Reading a nanobody interface against an ArsR/SmtB regulator

The target was a bacterial metalloregulator of the ArsR/SmtB transcription factor family: MGDIYKAIADPARRMILDGLTQRENQTLFEICTRLTESRPMSRQAVSQHIAVLQDAGLVTVRKEGRSNLHNINPAPLAEIVTRWKAPKTPPTDNAPDTPSDI

The starting binder was a nanobody: EVQLVESGGRLVRTGGSLRLSCAASGFTFSNADMGWFRQAPGKEREVVAAIEASDDSTWHADFVKGRFTISRDNAKNTVYLQMNSLKPEDTAVYYCAADDPDDDDNSKTYFNYWGQGTQVTVSS

Backbone model:
């Protein structure tokens, strides 16, 4: 599994993810063509970005007939959101949940 | 040299039909992905439809879904946009664009060749 932080660090990859949140089952055509409007790049460059996102688990690819359909998988993004929460009010969420052992 | 020449844009009434053509030269047409884009006055350019060279897979934007169809004729080096059930909001300059897969340099953009555009006007 590729590094999710490295995967989202590139602005082009974030734009690809932004587009994938708008509709399901996008083809490479759709991704490349829509990027022409905002962040033009080669089809090969887009493919390489998608491969990085797919390796990080952020994009899934499903073959349907002759089409490769791309979708965002947001599950790894949830890890980022939950990792660095600001300190807030109690309660402590781990009051007697498991015996701690070392 | 690469040339893309659109034709067929004109004034049509709401509900009408129109077929745009784009004659291509200066590259291996059968290897190129082709697309149609449009730009209405005061709006940003947007993708309408695209067709992949490798297997003629097509994609159409939601705003034209079911009304417009992209197609290609490799014998004539021509890509088409069949436009049905036209609405006033389809009024725009329509552009043909091409991407040559043999030119996979990352410094070049997808759809790096563009035509001059053809005006489509849909009246009420």
């Amino acid at each position: 599994m590729g590094d999710i932080y490295k995967a989202i660090a590139d602005p082009a990859r974030r734009m690809i993810l932004d587009g994938l949140t708008q509709r399901e089952n996008q083809t490479l055509f759709e991704i490349c063509t829509r990027l022409t409007e905002s962040r033009p790049m080669s089809r090969q460059a887009v493919s390489q970005h998608i491969a990085v996102l797919q390796d990080a688990g952020l994009v899934t690819v499903r073959k349907e007939g002759r089409s490769n359909l791309h979708n965002i998988n947001p599950a790894p993004l949830a890890e980022i959101v939950t990792r660095w929460k600001a300190p807030k009010t109690p309660p402590t969420d781990n009051a007697p949940d498991t015996p701690s052992d070392i | 040299e690469v040339q893309l020449v659109e034709s067929g844009g004109r004034l049509v009434r709401t509900g009408g039909s129109l077929r745009l053509s784009c004659a291509a030269s200066g590259f291996t047409f059968s290897n190129a992905d082709m697309g149609w884009f449009r730009q209405a006055p005061g709006k940003e350019r947007e993708v309408v439809a695209a067709i992949e060279a490798s297997d003629d897979s097509t994609w159409h934007a939601d705003f034209v879904k079911g009304r417009f169809t992209i197609s290609r004729d490799n014998a004539k080096n021509t890509v088409y946009l069949q436009m049905n059930s036209l609405k006033p909001e389809d009024t725009a300059v329509y552009y043909c664009a091409a991407d040559d897969p043999d030119d996979d340099d990352n410094s070049k953009t997808y759809f790096n060749y563009w035509g001059q555009g053809t005006q489509v006007t849909v009246s009420s």

Residues are numbered sequentially along each chain, not by an antibody scheme. All structures and outcomes here were computed, not measured.

The site ran from target Phe29 and Thr33 on a helix, through a loop containing Met41, to Arg43. Binder Asp33, Ala50, Glu52 and Trp59 surrounded target Phe29, and the two acids also formed salt bridges with target Arg43. In the binder's CDR3, Tyr110 lay against target Cys32, Thr33 and Arg43 and shared a backbone hydrogen bond with Met41. Each candidate was made from, and compared with, the best binder so far, called the incumbent.

The first candidate, Asp33Glu with Tyr110Trp, was predicted to destabilize the complex greatly. Both mutations enlarged side chains that had met target Arg43, so crowding was plausible, but no reliable pose emerged to show it.

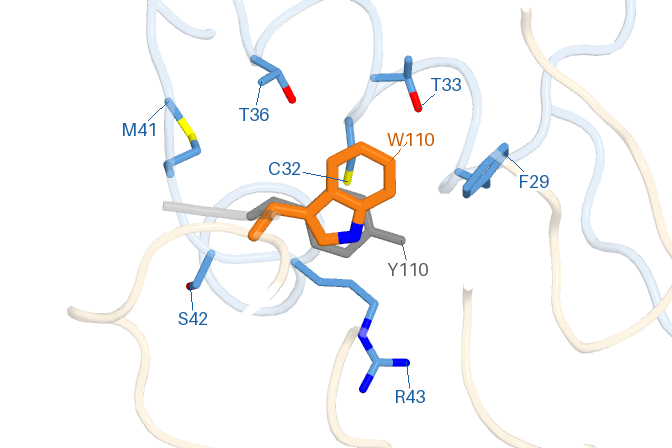
Tyr110Trp is shown near target Cys32, Thr33 and Arg43, with the old side chain gray, the new one orange and target residues blue. Throughout, dashed lines are the polar contacts of just the one model drawn; the discussion ignores those that don't recur across predictions.

Ala50Val with Glu52Met brought a large predicted destabilization. These CDR2 mutations added bulk beside target Phe29 and removed a charge that had paired with Arg43. The binder could not be placed with confidence, leaving the cause open.

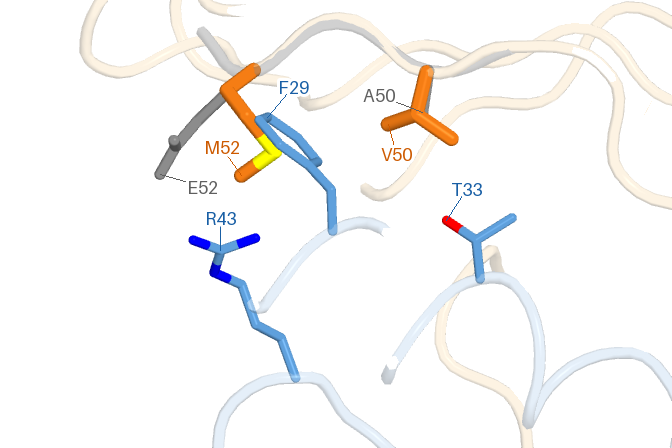
Ala50Val and Glu52Met are laid onto the earlier pose beside target Phe29, Thr33 and Arg43.

Ala50Met with Lys108Tyr was also predicted to destabilize the complex severely, and its pose was uncertain. Binder Lys108 had only grazed target Met41 and Ser42. Limited room at binder position 50 would fit both this candidate and the preceding one, though neither isolated it.

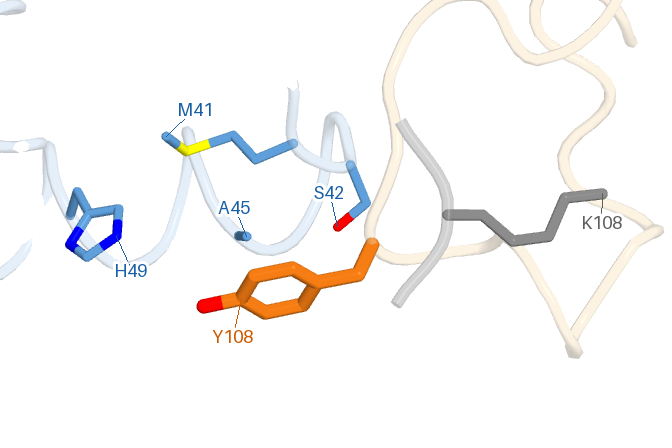
Lys108Tyr is laid onto the earlier pose near target Met41 and Ser42.

Glu52Asp with Asn106Gln was predicted to stabilize the complex and became the incumbent. The shorter acid stayed against target Phe29 but gave up its salt bridge to Arg43, while binder residue 106 still only brushed target Ser42 and Gln44. Binder Tyr110 gained contact with target Thr36, which hinted at better seating without fully explaining the gain.

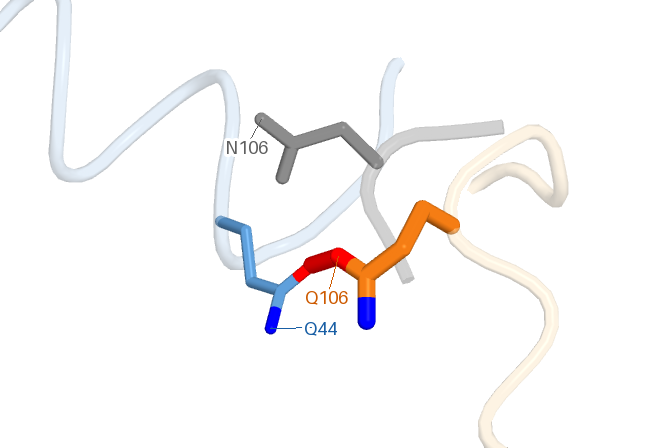
Asn106Gln is shown near target Gln44, with the old binder laid onto the new pose.

Asp55Gly with Gln106Asp gave a further predicted stabilization, and both were carried forward. Binder residue 55 lost a marginal contact with target Ser67, whereas Asp106 settled against target Gln44. Elsewhere, binder Ser57 reached target Phe29 and binder Asp99 formed a salt bridge with target Arg43, although binder Trp59 left target Arg34. The new contacts probably outweighed the losses, but neither mutation could be credited alone.

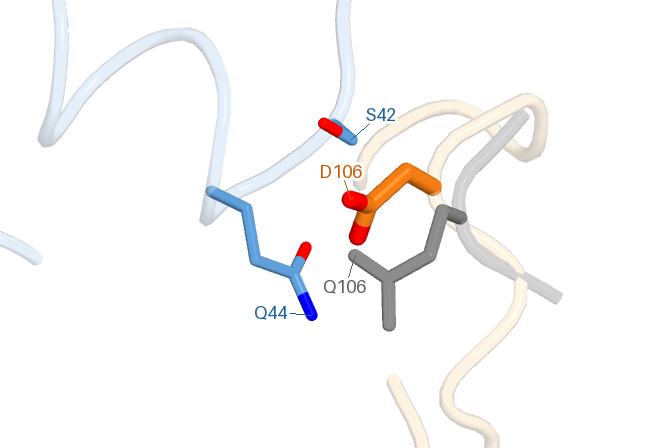
Gln106Asp is shown beside target Ser42 and Gln44.

For Asp33Lys with Tyr110Asn, the prediction was a much less stable complex, with no dependable pose. A positive charge replaced an acid that had paired with target Arg43, and the ring covering target Cys32 and Thr33 was gone. Either repulsion or lost packing could have been responsible.

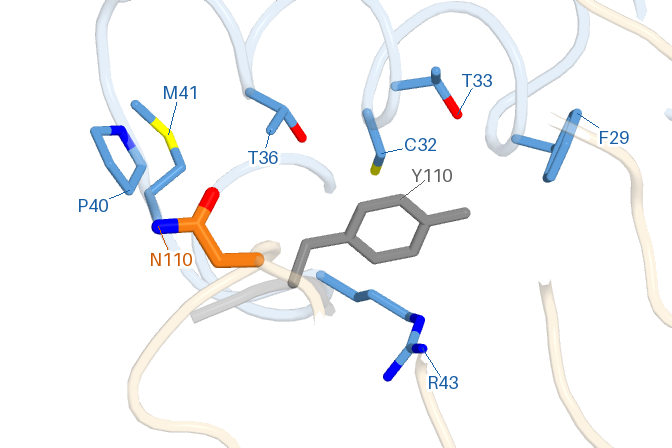
Tyr110Asn is shown among target Cys32, Thr33, Met41 and Arg43.

Ser57Arg, alone, was predicted to stabilize the complex and entered the incumbent. Serine at this CDR2 position had touched only target Phe29. Arginine lay along target Thr27, Phe29 and Glu30, hydrogen bonded to the Asn25 backbone and formed a salt bridge with Glu30. Its long stem and charged tip apparently suited a patch offering both a ring to lean on and oxygens to bond with.

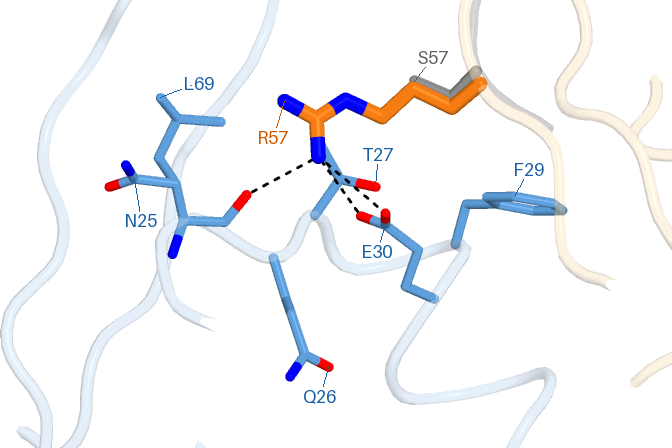
Ser57Arg is shown with target Asn25, Thr27, Phe29 and Glu30.

Arg57Lys was predicted to destabilize the complex. Lysine still rested on target Thr27 and Phe29 but made neither the Asn25 hydrogen bond nor the Glu30 salt bridge. Positive charge alone therefore seemed insufficient: arginine's broad guanidinium group can donate hydrogen bonds across a wider span than lysine's single amine.

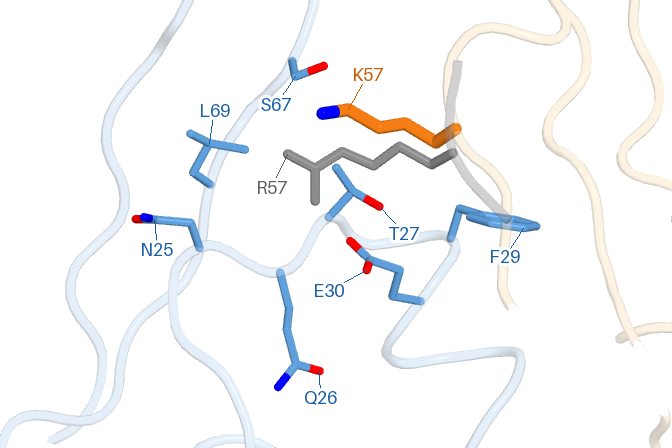
Arg57Lys is shown with target Asn25, Thr27, Phe29 and Glu30.

A large predicted destabilization followed Asp52Leu with Arg57His. Both new side chains touched target Phe29, but histidine lacked arginine's contacts with target Asn25, Thr27 and Glu30. Extra packing by binder Trp59 evidently did not compensate.

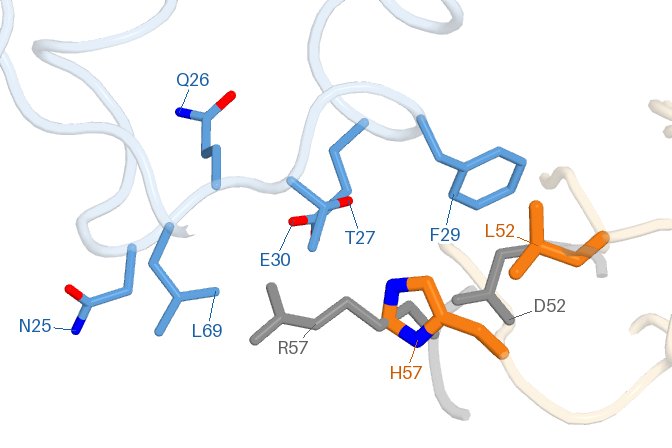
Asp52Leu and Arg57His are shown near target Thr27, Phe29 and Glu30.

Asp106Gly with Phe111Ala, both in CDR3, was predicted to destabilize the complex sharply. The pose shifted, binder residue 106 lost its backbone hydrogen bond to target Ser42 and its contact with Gln44, and binder Tyr110 lost its bond to target Met41. Binder Phe111 had scarcely touched the target in the incumbent, so any contribution it made may have been to support the loop.

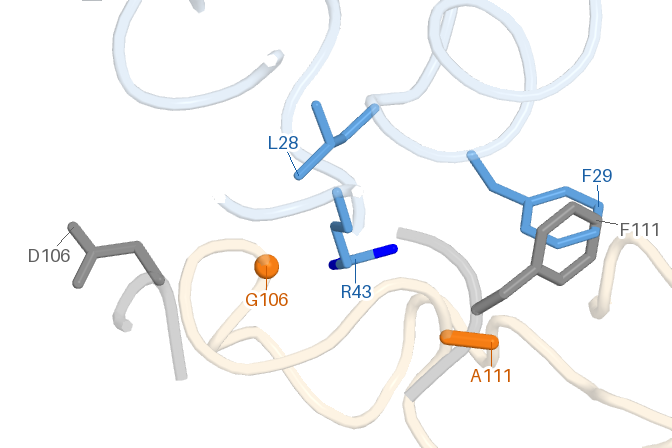
Asp106Gly and Phe111Ala are shown with target Leu28, Phe29 and Arg43, the old binder laid onto the new pose.

With Asp52Val and Tyr110Trp, the complex was predicted to be far less stable, and no trustworthy pose was obtained. Valine replaced an acid beside target Phe29. Tryptophan may have been too large for the space by target Cys32 and Arg43, although once again it was not tested alone.

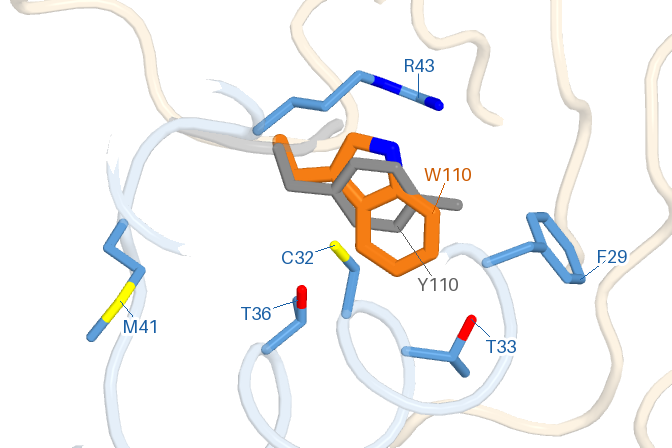
Tyr110Trp is shown near target Cys32, Thr33, Met41 and Arg43.

Ile51Val left predicted stability essentially unchanged, so the incumbent stayed. Either side chain at this CDR2 position only skimmed target Phe29, and a new contact between binder Trp59 and target Arg34 brought no evident benefit.

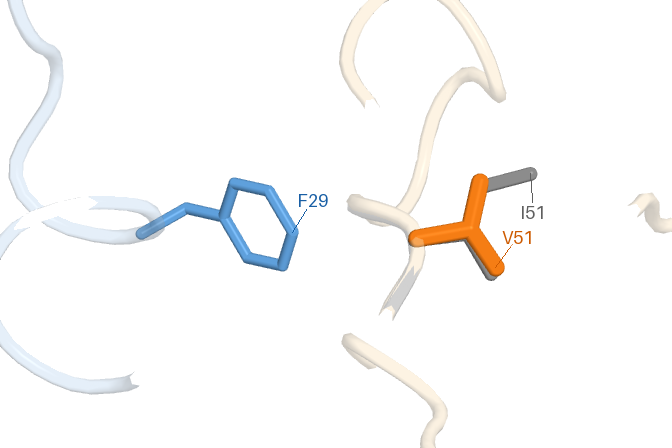
Ile51Val is shown near target Phe29.

Arg57Tyr with Tyr110Arg was predicted to destabilize the complex heavily. Binder Tyr57 kept target Thr27 and Phe29 and hydrogen bonded to Ser67, but lost Asn25 and Glu30. Binder Arg110 hydrogen bonded to target Thr33 while losing Met41 and Arg43, whose like charge may have repelled it. The new bonds seemed poor substitutes for the old.

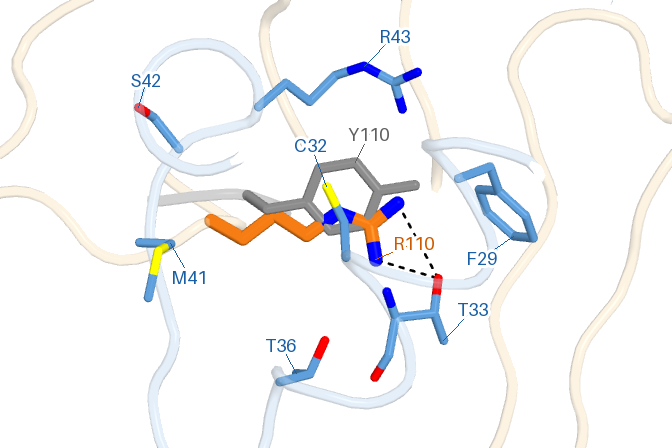
Tyr110Arg is shown among target Phe29, Cys32, Thr33 and Arg43.

Arg57Gly with Asp99Gly produced a steep fall in predicted stability. The network around target Glu30 vanished, as did one salt bridge to target Arg43, and the binder shifted. Removing charge pairs on both sides of the site probably left it poorly anchored.

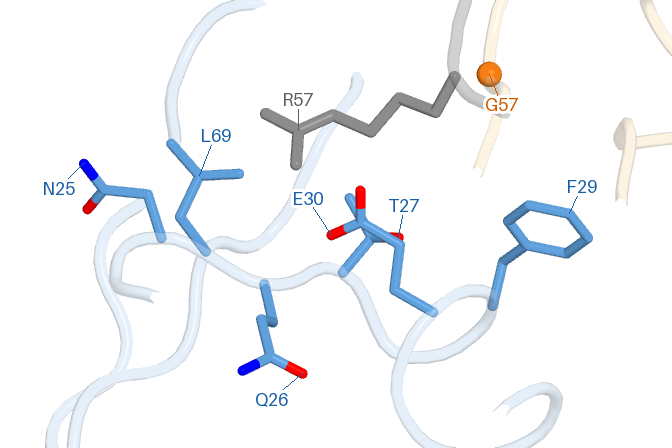
Arg57Gly is shown with target Asn25, Thr27, Phe29 and Glu30.

Ile51Trp with Thr109Phe was predicted to destabilize the complex greatly. Binder residue 51 remained peripheral and residue 109 still lay on target Pro40 and Met41, yet binder Arg57 lost its hold on target Asn25 and Phe29. The added bulk may thus have acted indirectly, by disturbing other contacts.

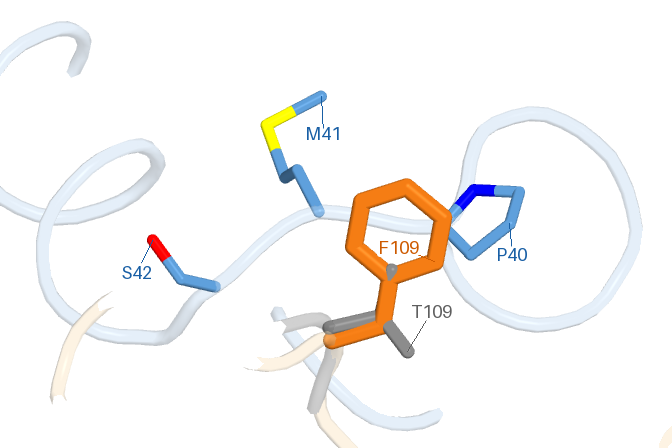
Thr109Phe is shown beside target Pro40, Met41 and Ser42.

Trp59Gln was predicted neither to stabilize nor to destabilize the complex appreciably, and was not kept. Tryptophan had covered target Phe29, Thr33 and Glu37, whereas glutamine met Glu30 and Thr33. A large ring appeared dispensable at this CDR2 position.

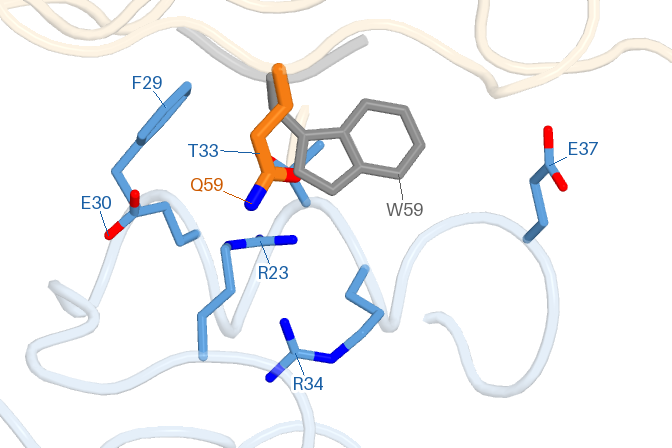
Trp59Gln is shown with target Phe29, Glu30, Thr33 and Glu37.

Asp52Met with Thr109Ser lowered the predicted stability of the complex. Methionine retained target Phe29, and serine retained target Pro40 and Met41, so the local contacts offered no explanation. Binder Arg57 did lose its packing against target Glu30, which may have contributed.

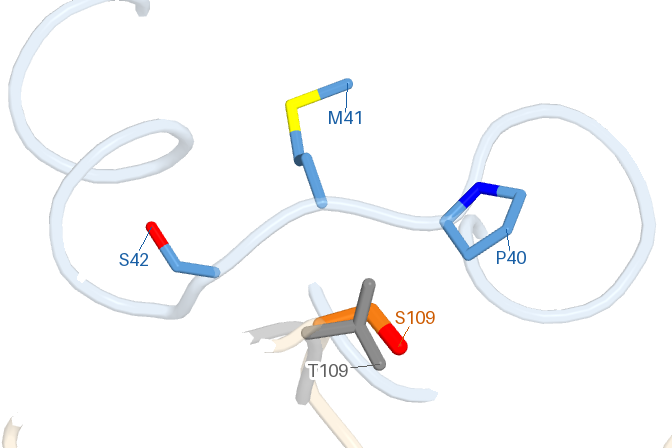
Thr109Ser is shown beside target Pro40, Met41 and Ser42.

Ile51Asn with Tyr110Gly was predicted to destabilize the complex severely. Binder residue 51 still hardly met target Phe29. Glycine preserved the backbone bond to target Met41 but lost the packing on Cys32, Thr33 and Arg43, suggesting that the ring mattered too, though the polar asparagine could also have unsettled the binder.

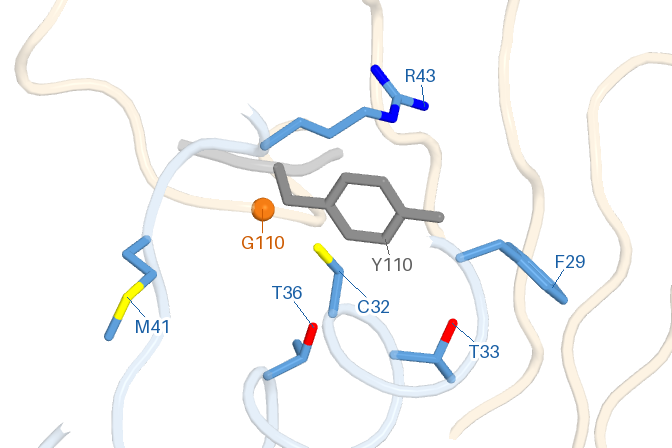
Tyr110Gly is shown among target Cys32, Thr33, Met41 and Arg43.

The best design overall carried Glu52Asp, Asp55Gly, Ser57Arg and Asn106Asp, the last by way of glutamine. Its interface was modelled confidently, and its complex was predicted to be far more stable than the starting one.

Its sequence was: EVQLVESGGRLVRTGGSLRLSCAASGFTFSNADMGWFRQAPGKEREVVAAIDASGDRTWHADFVKGRFTISRDNAKNTVYLQMNSLKPEDTAVYYCAADDPDDDDDSKTYFNYWGQGTQVTVSS

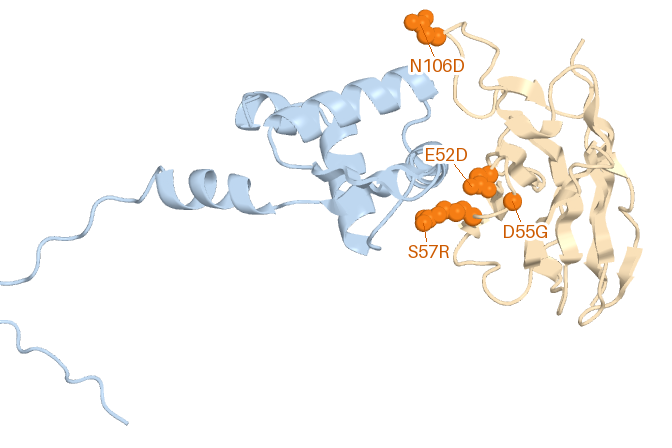
The whole final complex is shown with the target pale blue, the binder pale orange and side chains that differ from the start as orange spheres.

Taken together, the predictions favored a binder that enclosed target Phe29 and complemented the charges on either side. The clearest preference was arginine at binder position 57, reaching target Glu30 and the Asn25 backbone. The other preferences rested on paired mutations and were less certain: aspartates at binder positions 33 and 99 for target Arg43, compact binder Ala50 and Asp52 beside target Phe29, and binder Asp106, Thr109 and Tyr110 along the target stretch from Pro40 to Gln44, with the tyrosine also covering Cys32 and Thr33.

The binder tolerated valine at position 51 and glutamine at 59. The predictions argued against replacing its Arg57, even with lysine, and against combinations that replaced Tyr110, enlarged Ala50, removed the acids at 33 or 99, added bulk at 51 and 109, or stripped the side chains from 106 and 111.